The target is the mitochondrial import receptor subunit TOM20 from Orbiliaceae.

Target sequence: MQTSQIITASAVTAVALTLAYALYFDHRRRHDADFRKSLARERRKHARAQKAEVEAEVENQKSQLRAAVMAANEEGYPEGVEEREAYFMNEVAMGESLLSLGETKAVDAALCFYKALKVYPDPPNLIGIYEKTVPKHVLDILGQAIALGDSSILSSEPIE

Starting minibinder sequence: SASAGDILPLLFEIFEMLERAAASDDDEEREKELPEALEKFEKIIKAIKDRDDDDGDRELIAFVRSIFRILLLFAFRFDRRKKEKRERERER

Predicted complex (target, then binder):
């Protein structure tokens, strides 16, 4: 009873804040539409020099992801019903927060979603939800994490 | 093209669906409501991506993603109950 009332009260509060913010934000937008149309059209040649740095950074990201997945699997995951739920919610919340910080945190966000997947009761269903809600580049990293860790995550129903 | 006026009705619909799911003991109703709520949430994400205002949109996106965490909690509990029902049926 109290848990249901707390969830309902939190949801009502979130909706009220969203409404107030949306109205304020929409009202404010009409006066800040002026931006500079400066000239910066020759930066495509500059991007070629950066391609080598990006490729090295991508390889570093793969190495970081491998180490993190192995560390998480060595540390293990909670087994209790309530502990798995709390772990799931914490990792999803952290992953969503990292997504809001932009693409520089994509590996960290994907790792959080990987950990949440490890404790979810029906992993294929969660992956379906991720495909609808998580940016494509993070999904690609998540797929790499799943391949590194163990593809059996999608079919794990150990009932003994 | 996408505005707060387009997003707010979808948020209200999701909120109403979550309230019905939280108040109901009927698993069939919960099973129907959750996929519909997720579809509406996907529409909200697409509508937010069509906006070009990064500063204001970041805070709006953060609020929308907080609501998403609530949706995932319901999904977790729903799929756990389905898994437990399958286990009980298998043991019969």
């Amino acid at each position: 009873m109290q848990t249901s009332q707390i969830i309902t009260a939190s949801a009502v509060t979130a909706v009220a804040l969203t409404l107030a913010y949306a109205l304020y934000f929409d009202h404010r937008r009409r006066h800040d539409a002026d931006f500079r149309k400066s000239l910066a059209r020759e930066r495509r040649k500059h991007a070629r020099a950066q391609k080598a740095e990006v490729e090295a950074e991508v390889e570093n990201q793969k190495s970081q992801l491998r180490a993190a997945v192995m560390a998480a699997n060595e540390e293990g995951y909670p087994e209790g019903v309530e502990e798995r739920e709390a772990y799931f919610m914490n990792e999803v919340a952290m992953g969503e927060s990292l997504l809001s910080l932009g693409e520089t945190k994509a590996v960290d966000a994907a790792l959080c979603f990987y950990k949440a997947l490890k404790v979810y009761p029906d992993p294929p269903n969660l992956i379906g939800i991720y495909e609808k809600t998580v940016p494509k580049h993070v999904l690609d990293i998540l797929g790499q994490a799943i391949a590194l860790g163990d593809s059996s995550i999608l079919s794990s129903e150990p009932i003994e | 093209s996408a505005s707060a006026g387009d997003i707010l009705p979808l948020l209200f619909e999701i909120f109403e669906m979550l309230e019905r799911a939280a108040a109901s003991d009927d698993d069939e109703e919960r099973e129907k409501e959750l996929p519909e709520a997720l579809e509406k949430f996907e529409k909200i994400i697409k509508a937010i991506k069509d906006r070009d205002d990064d500063d204001g949109d970041r805070e709006l996106i953060a609020f929308v993603r907080s609501i998403f965490r609530i949706l995932l909690l319901f999904a977790f509990r729903f799929d756990r109950r389905k898994k437990e029902k399958r286990e009980r049926e298998r043991e019969r």

All structures and binding changes here are computed predictions, not laboratory measurements.

Is the F76R design, altered in the binder's third helix, predicted to be better, worse or tied?

Result: Far worse. F76 lies against target R84, E85, F88, Y120 and P121, whereas the arginine variant cannot be placed with confidence. A charged side chain probably suits this partly aromatic pocket poorly.

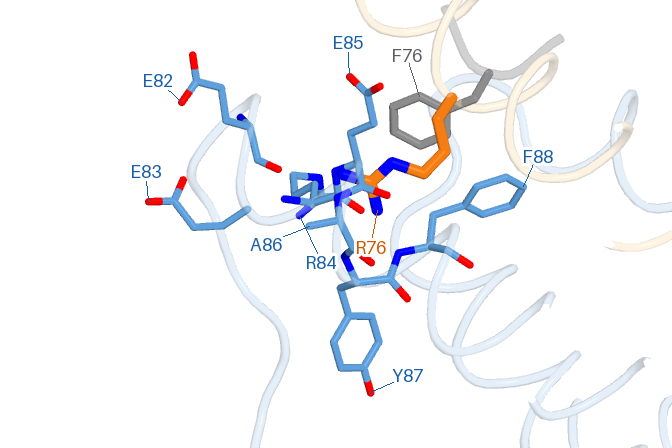
F76R laid onto the earlier pose near target R84, E85 and F88, with the old side chain gray, the new one orange and target residues blue. Each close-up shows one of several predicted models, with close polar atoms joined by dashes; the discussion ignores those that don't recur across predictions.

Does L38F, in the binder's second helix, hurt predicted binding?

Result: No, it helps. Both side chains rest on target I129, and the binder shifts position. The larger ring may cover that hydrophobic residue more fully. This design becomes the parent sequence.

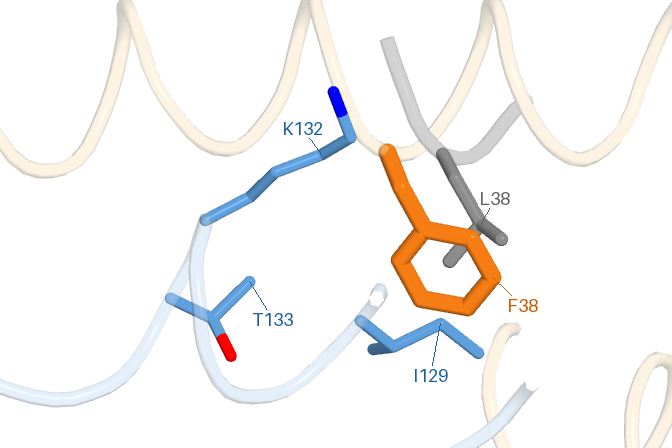
L38F with target I129, K132 and T133.

What verdict describes the predicted effect of L73I with D79E, both in the third helix?

Result: Decline. Isoleucine keeps leucine's contacts with target E85 and M89, but E79 lacks the hydrogen bonds D79 makes to target Y120 and N125. Binder K83 also leaves target P121. The longer acid may fit poorly, though neither substitution is tested alone.

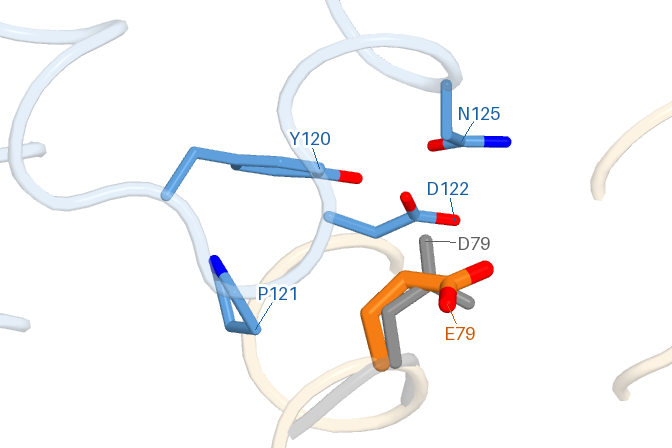
D79E with target Y120, P121, D122 and N125, the old binder laid onto the new pose.

Should we expect R69K with I70V, in the third helix, to boost binding?

Result: No, expect essentially no change. K69 still touches target A93 and lies against E96, but loses arginine's salt bridge to it. Position 70 makes no lasting target contact either way, and binder I45 leaves target T133. These losses appear tolerable, but the parent sequence is kept.

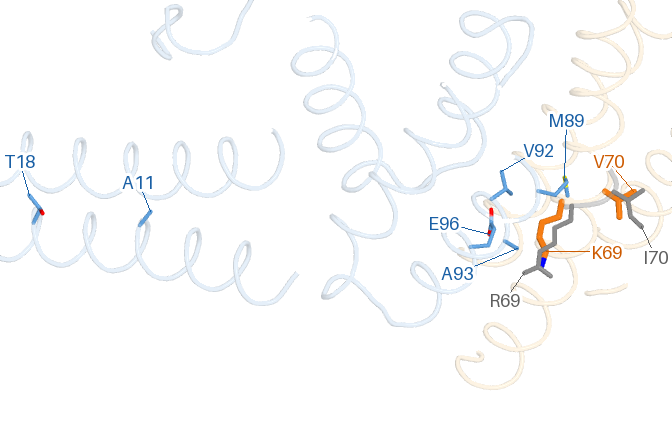
R69K and I70V with target M89, V92, A93 and E96.

Are A23Y in the first helix and E39L in the second tolerated without loss of affinity?

Result: No, predicted affinity falls. Position 23 stays clear of the target. E39 only grazes target K132, while L39 settles against it. Losing a negative charge near that lysine may outweigh the added contact, although A23Y could also contribute.

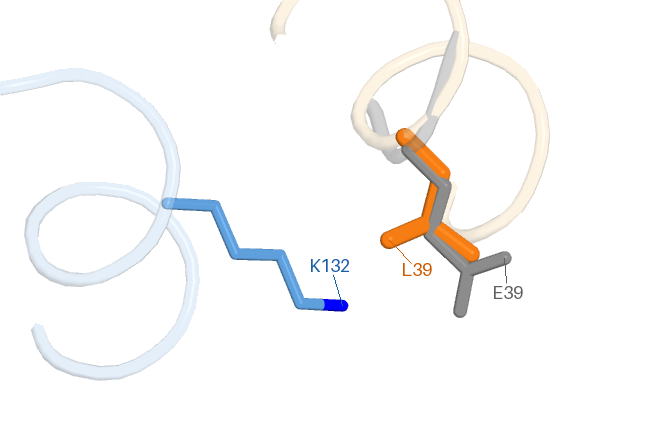
E39L with target K132, the old binder laid onto the new pose.

Does D25E in a binder loop, paired with R80K in the third helix, come out better, worse or tied?

Result: Worse, in the prediction. Position 25 has no stable target contact, and K80 keeps arginine's contacts with target V81 and P121 and its salt bridge to E85. The binder shifts, bringing its R65 against target S100, but the contacts do not explain the decline.

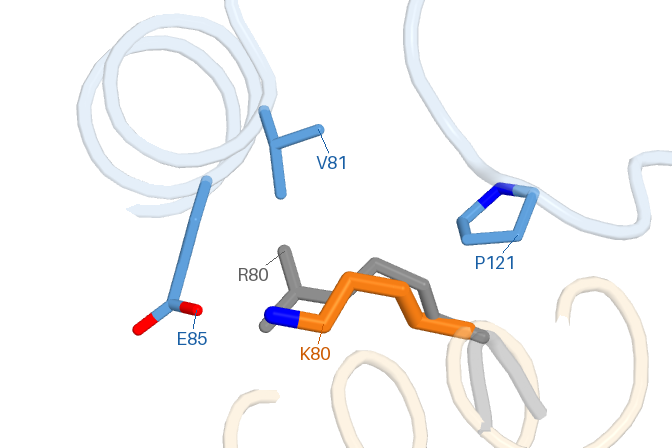
R80K with target V81, E85 and P121, the old binder laid onto the new pose.

Does F68Y, in the third helix, hurt the binder's modelled binding?

Result: No, it improves it. The ring still sits against target E96 and T133, and the tyrosine now forms a hydrogen bond to T133. A ring with a polar tip seems well matched to these polar neighbours. This becomes the parent sequence.

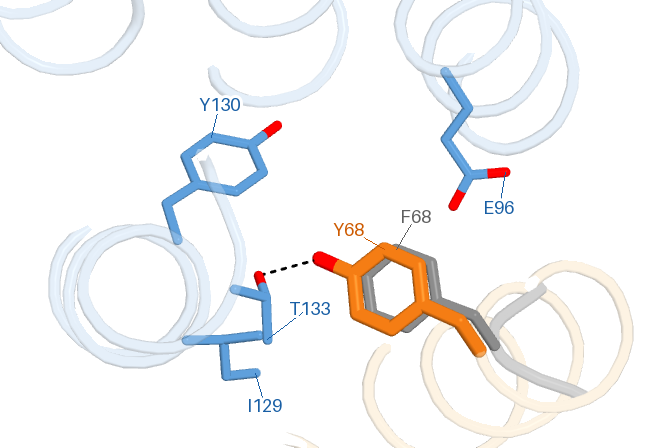
F68Y with target E96, I129, Y130 and T133.

What is the predicted consequence of F38L, which restores the original leucine?

Result: Decline. Leucine still meets target I129, so the partner is unchanged. The larger ring again seems the better fit, now with Y68 present, and F38 stays.

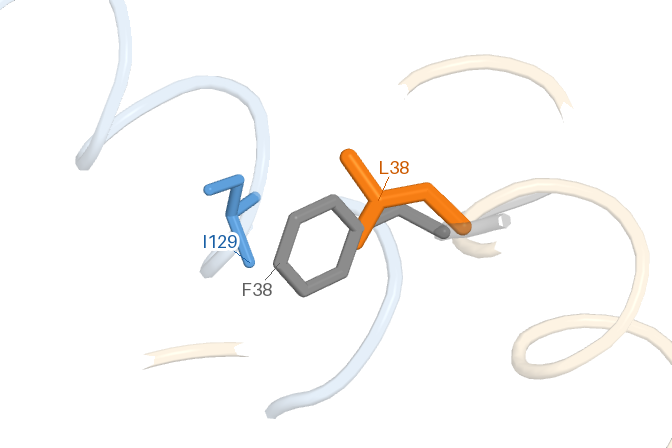
F38L with target I129.

Should we expect a boost in binding from R77H, in the third helix?

Result: No, expect a large decline. R77 lies along target E85 and forms a salt bridge with it, while H77 offers only a hydrogen bond. Binder I45 also loses target T133. The shorter, mostly neutral histidine is probably a poor replacement for a long positive side chain.

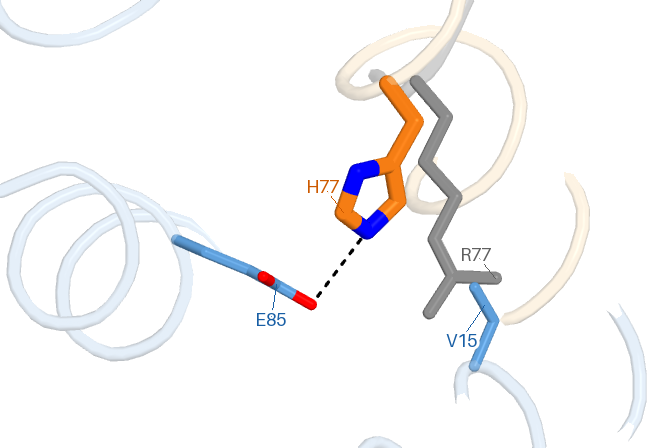
R77H with target V15 and E85, the old binder laid onto the new pose.

Is E42N, in the second helix, tolerated without loss of affinity?

Result: No, affinity is predicted to drop. N42 keeps glutamate's contact with target K132 and adds a hydrogen bond to its backbone, while binder I45 slips off target T133. The new bond may not make up for removing a negative charge near the lysine.

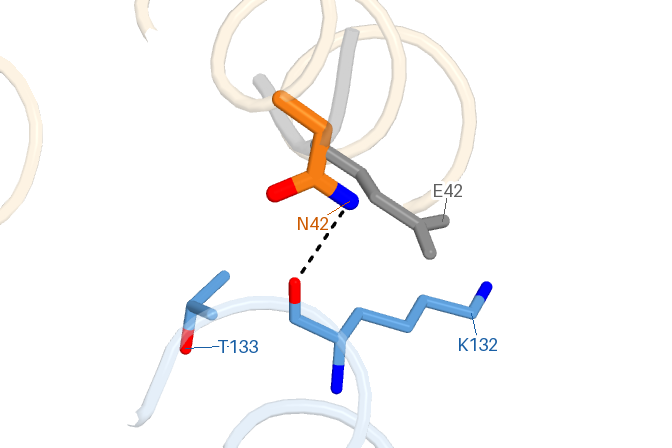
E42N with target K132 and T133.

Is the design combining L73K and F76M predicted to be better, worse or tied?

Result: Far worse. K73 keeps leucine's contact with target M89 but loses E85. M76 reaches the same target residues as phenylalanine, though without a flat, rigid ring. Either the missing ring or the charge beside greasy M89 could be responsible.

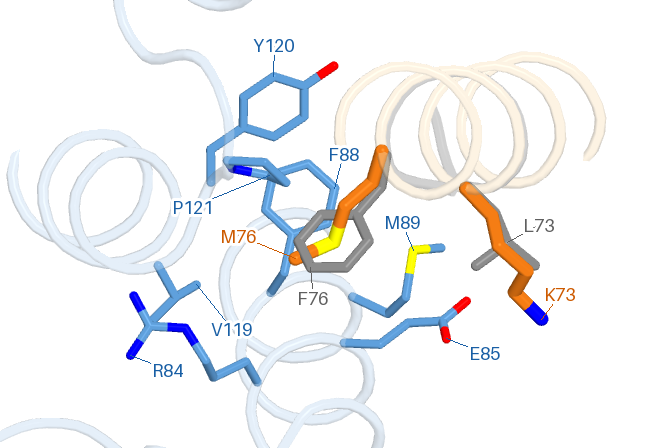
F76M and L73K with target R84, E85, F88, M89, Y120 and P121.

Does E39R hurt predicted binding?

Result: Yes, it does. In the current parent sequence, E39 forms a salt bridge with target K132, whereas R39 makes no lasting contact. Repulsion between the positive charges is plausible, and both replacements tried here fit a preference for an acid.

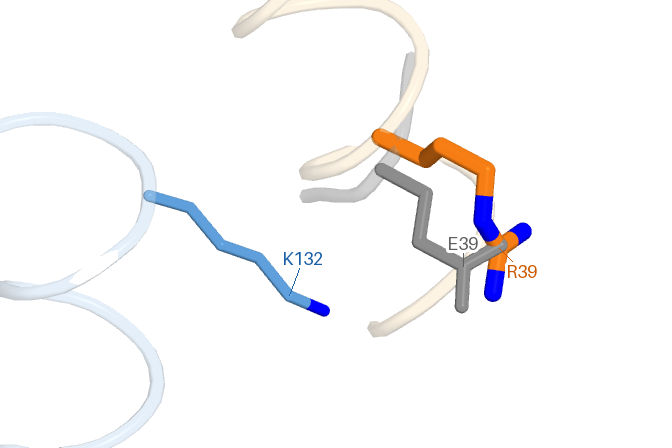
E39R with target K132.

Which word sums up the predicted effect of F76R now that the binder carries F38 and Y68?

Result: Decline, and a steep one. Again no reliable binding arrangement emerges. The gains elsewhere apparently cannot replace the ring's contacts around target F88, Y120 and P121.

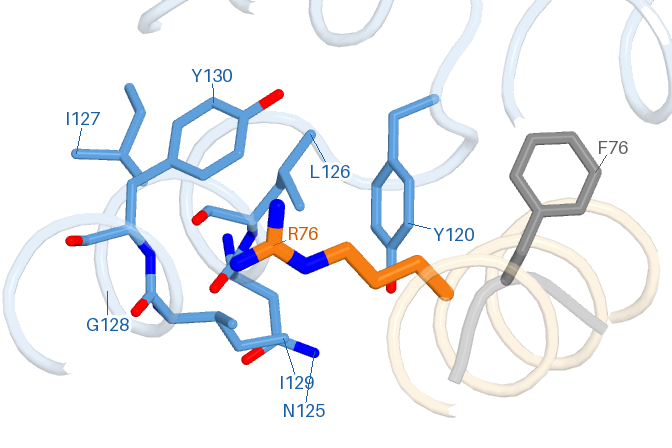
F76R laid onto the earlier pose near target Y120, N125, L126 and I129.

Should we expect F76L with K83M, both in the third helix, to boost binding?

Result: No, expect a large decline. In the parent sequence, F76 occupies its pocket and K83 touches target P121, but this variant has no dependable placement. Hydrophobicity alone may not suffice at position 76, although K83M could share the blame.

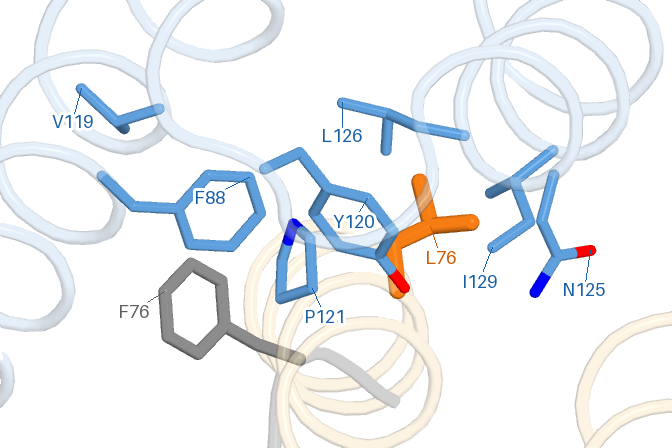
F76L laid onto the earlier pose near target F88, Y120, P121 and I129.

Are F63V and I70R, in the third helix, tolerated without loss of affinity?

Result: Yes, and predicted affinity even improves. Neither position holds a steady target contact before or after. The binder shifts and its L72 leaves target I129, so the contacts do not explain the gain. Both substitutions enter the parent sequence.

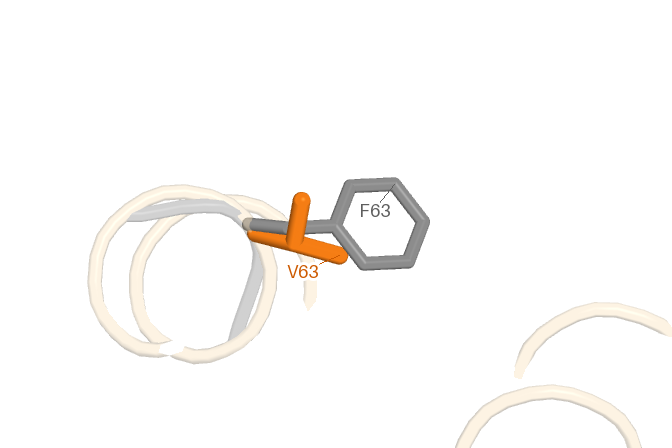
F63V, with no target residue close enough to be drawn.

Does the A75L design, altered in the third helix, come out better, worse or tied?

Result: Far worse, by prediction. L75 keeps alanine's backbone hydrogen bond to target Y120 and adds side-chain contact with Y120 and I129. As the binder moves, its L72 regains I129, but its E39 loses the salt bridge to target K132. The extra bulk probably disturbs a close fit.

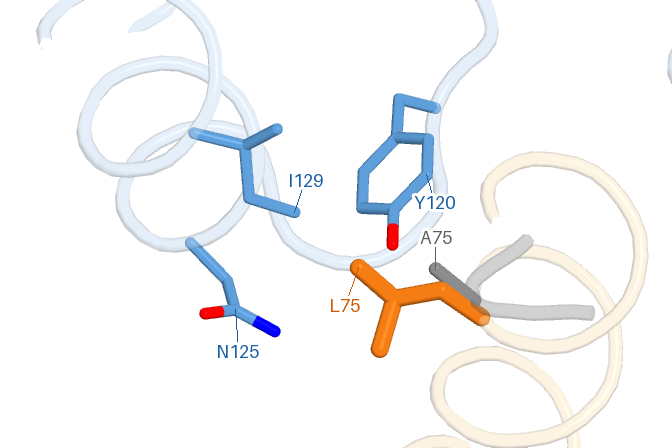
A75L with target Y120, N125 and I129.

Do L71F and R80Q, in the third helix, hurt modelled binding?

Result: Yes, severely. Unlike leucine, F71 reaches target I129. Q80 retains target V81 and P121 but loses the salt bridge to E85. Binder F38 gains target K132 and L72 regains I129, while binder F41 leaves target T133. Lost charge, crowding or both may be the cause.

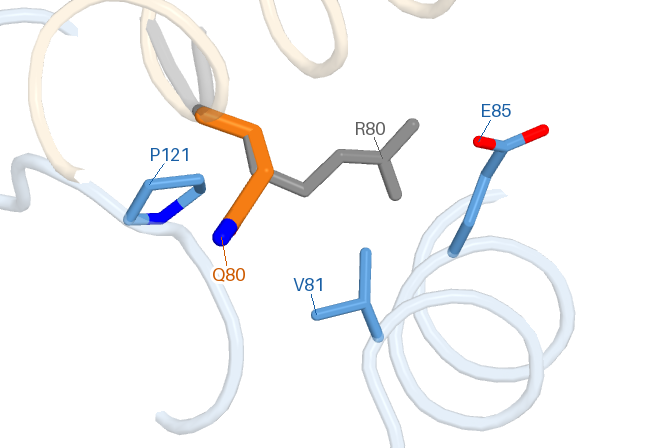
R80Q with target V81, E85 and P121.

What verdict captures the predicted effect of Y68N with L72Y, in the third helix?

Result: Decline, by a wide margin. N68 trades the ring's contacts and its bond to target T133 for a hydrogen bond to E96. Y72 keeps leucine's target partners F88 and V92, adds M89, L126 and I129, and bonds to T133. Binder F38 gains T133, but F41, E42 and I45 all lose their contacts, suggesting that the pair displaces the second helix.

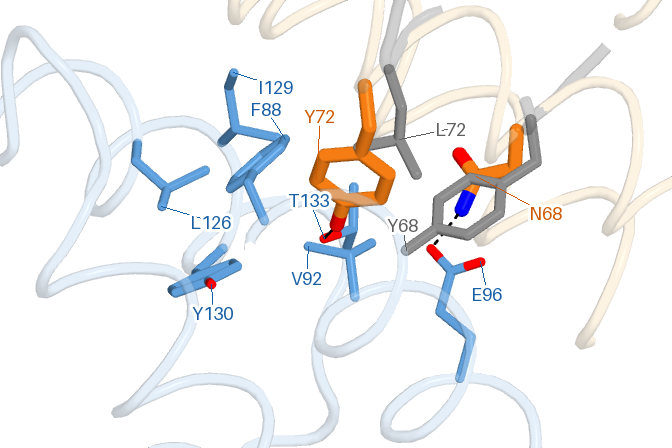
L72Y and Y68N with target F88, V92, E96, I129 and T133, the old binder laid onto the new pose.

The best design carries L38F, F63V, F68Y and I70R. It is predicted to bind far better than the start, with a confidently modelled interface.

Final sequence: SASAGDILPLLFEIFEMLERAAASDDDEEREKELPEAFEKFEKIIKAIKDRDDDDGDRELIAVVRSIYRRLLLFAFRFDRRKKEKRERERER

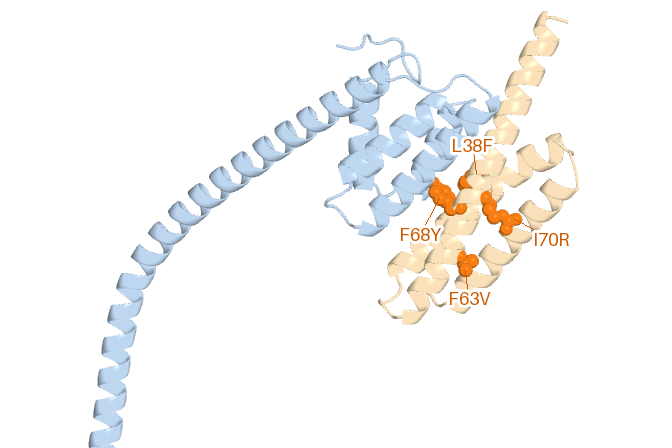
The final complex, with the target pale blue, the binder pale orange and side chains that differ from the start as orange spheres.

The predictions favor an interface carried by the binder's third helix and supported by its second. Binder F76 belongs in the pocket around target F88, Y120 and P121, since every design replacing it fares far worse. Phenylalanine at 38 suits target I129, and tyrosine at 68 supplies both a ring and a hydrogen bond to target T133. Binder L72 and L73 cover target F88, V92 and M89, and D79 bonds to target Y120 and N125, though these positions are changed only in pairs.

The predictions also favor matched charges: arginine at 77, and probably 80, facing target E85, and glutamate at 39 and 42 near target K132. They argue against enlarging A75, removing these charges or adding bulk simply to touch more of the target, since several designs gain contacts and still bind worse in the model.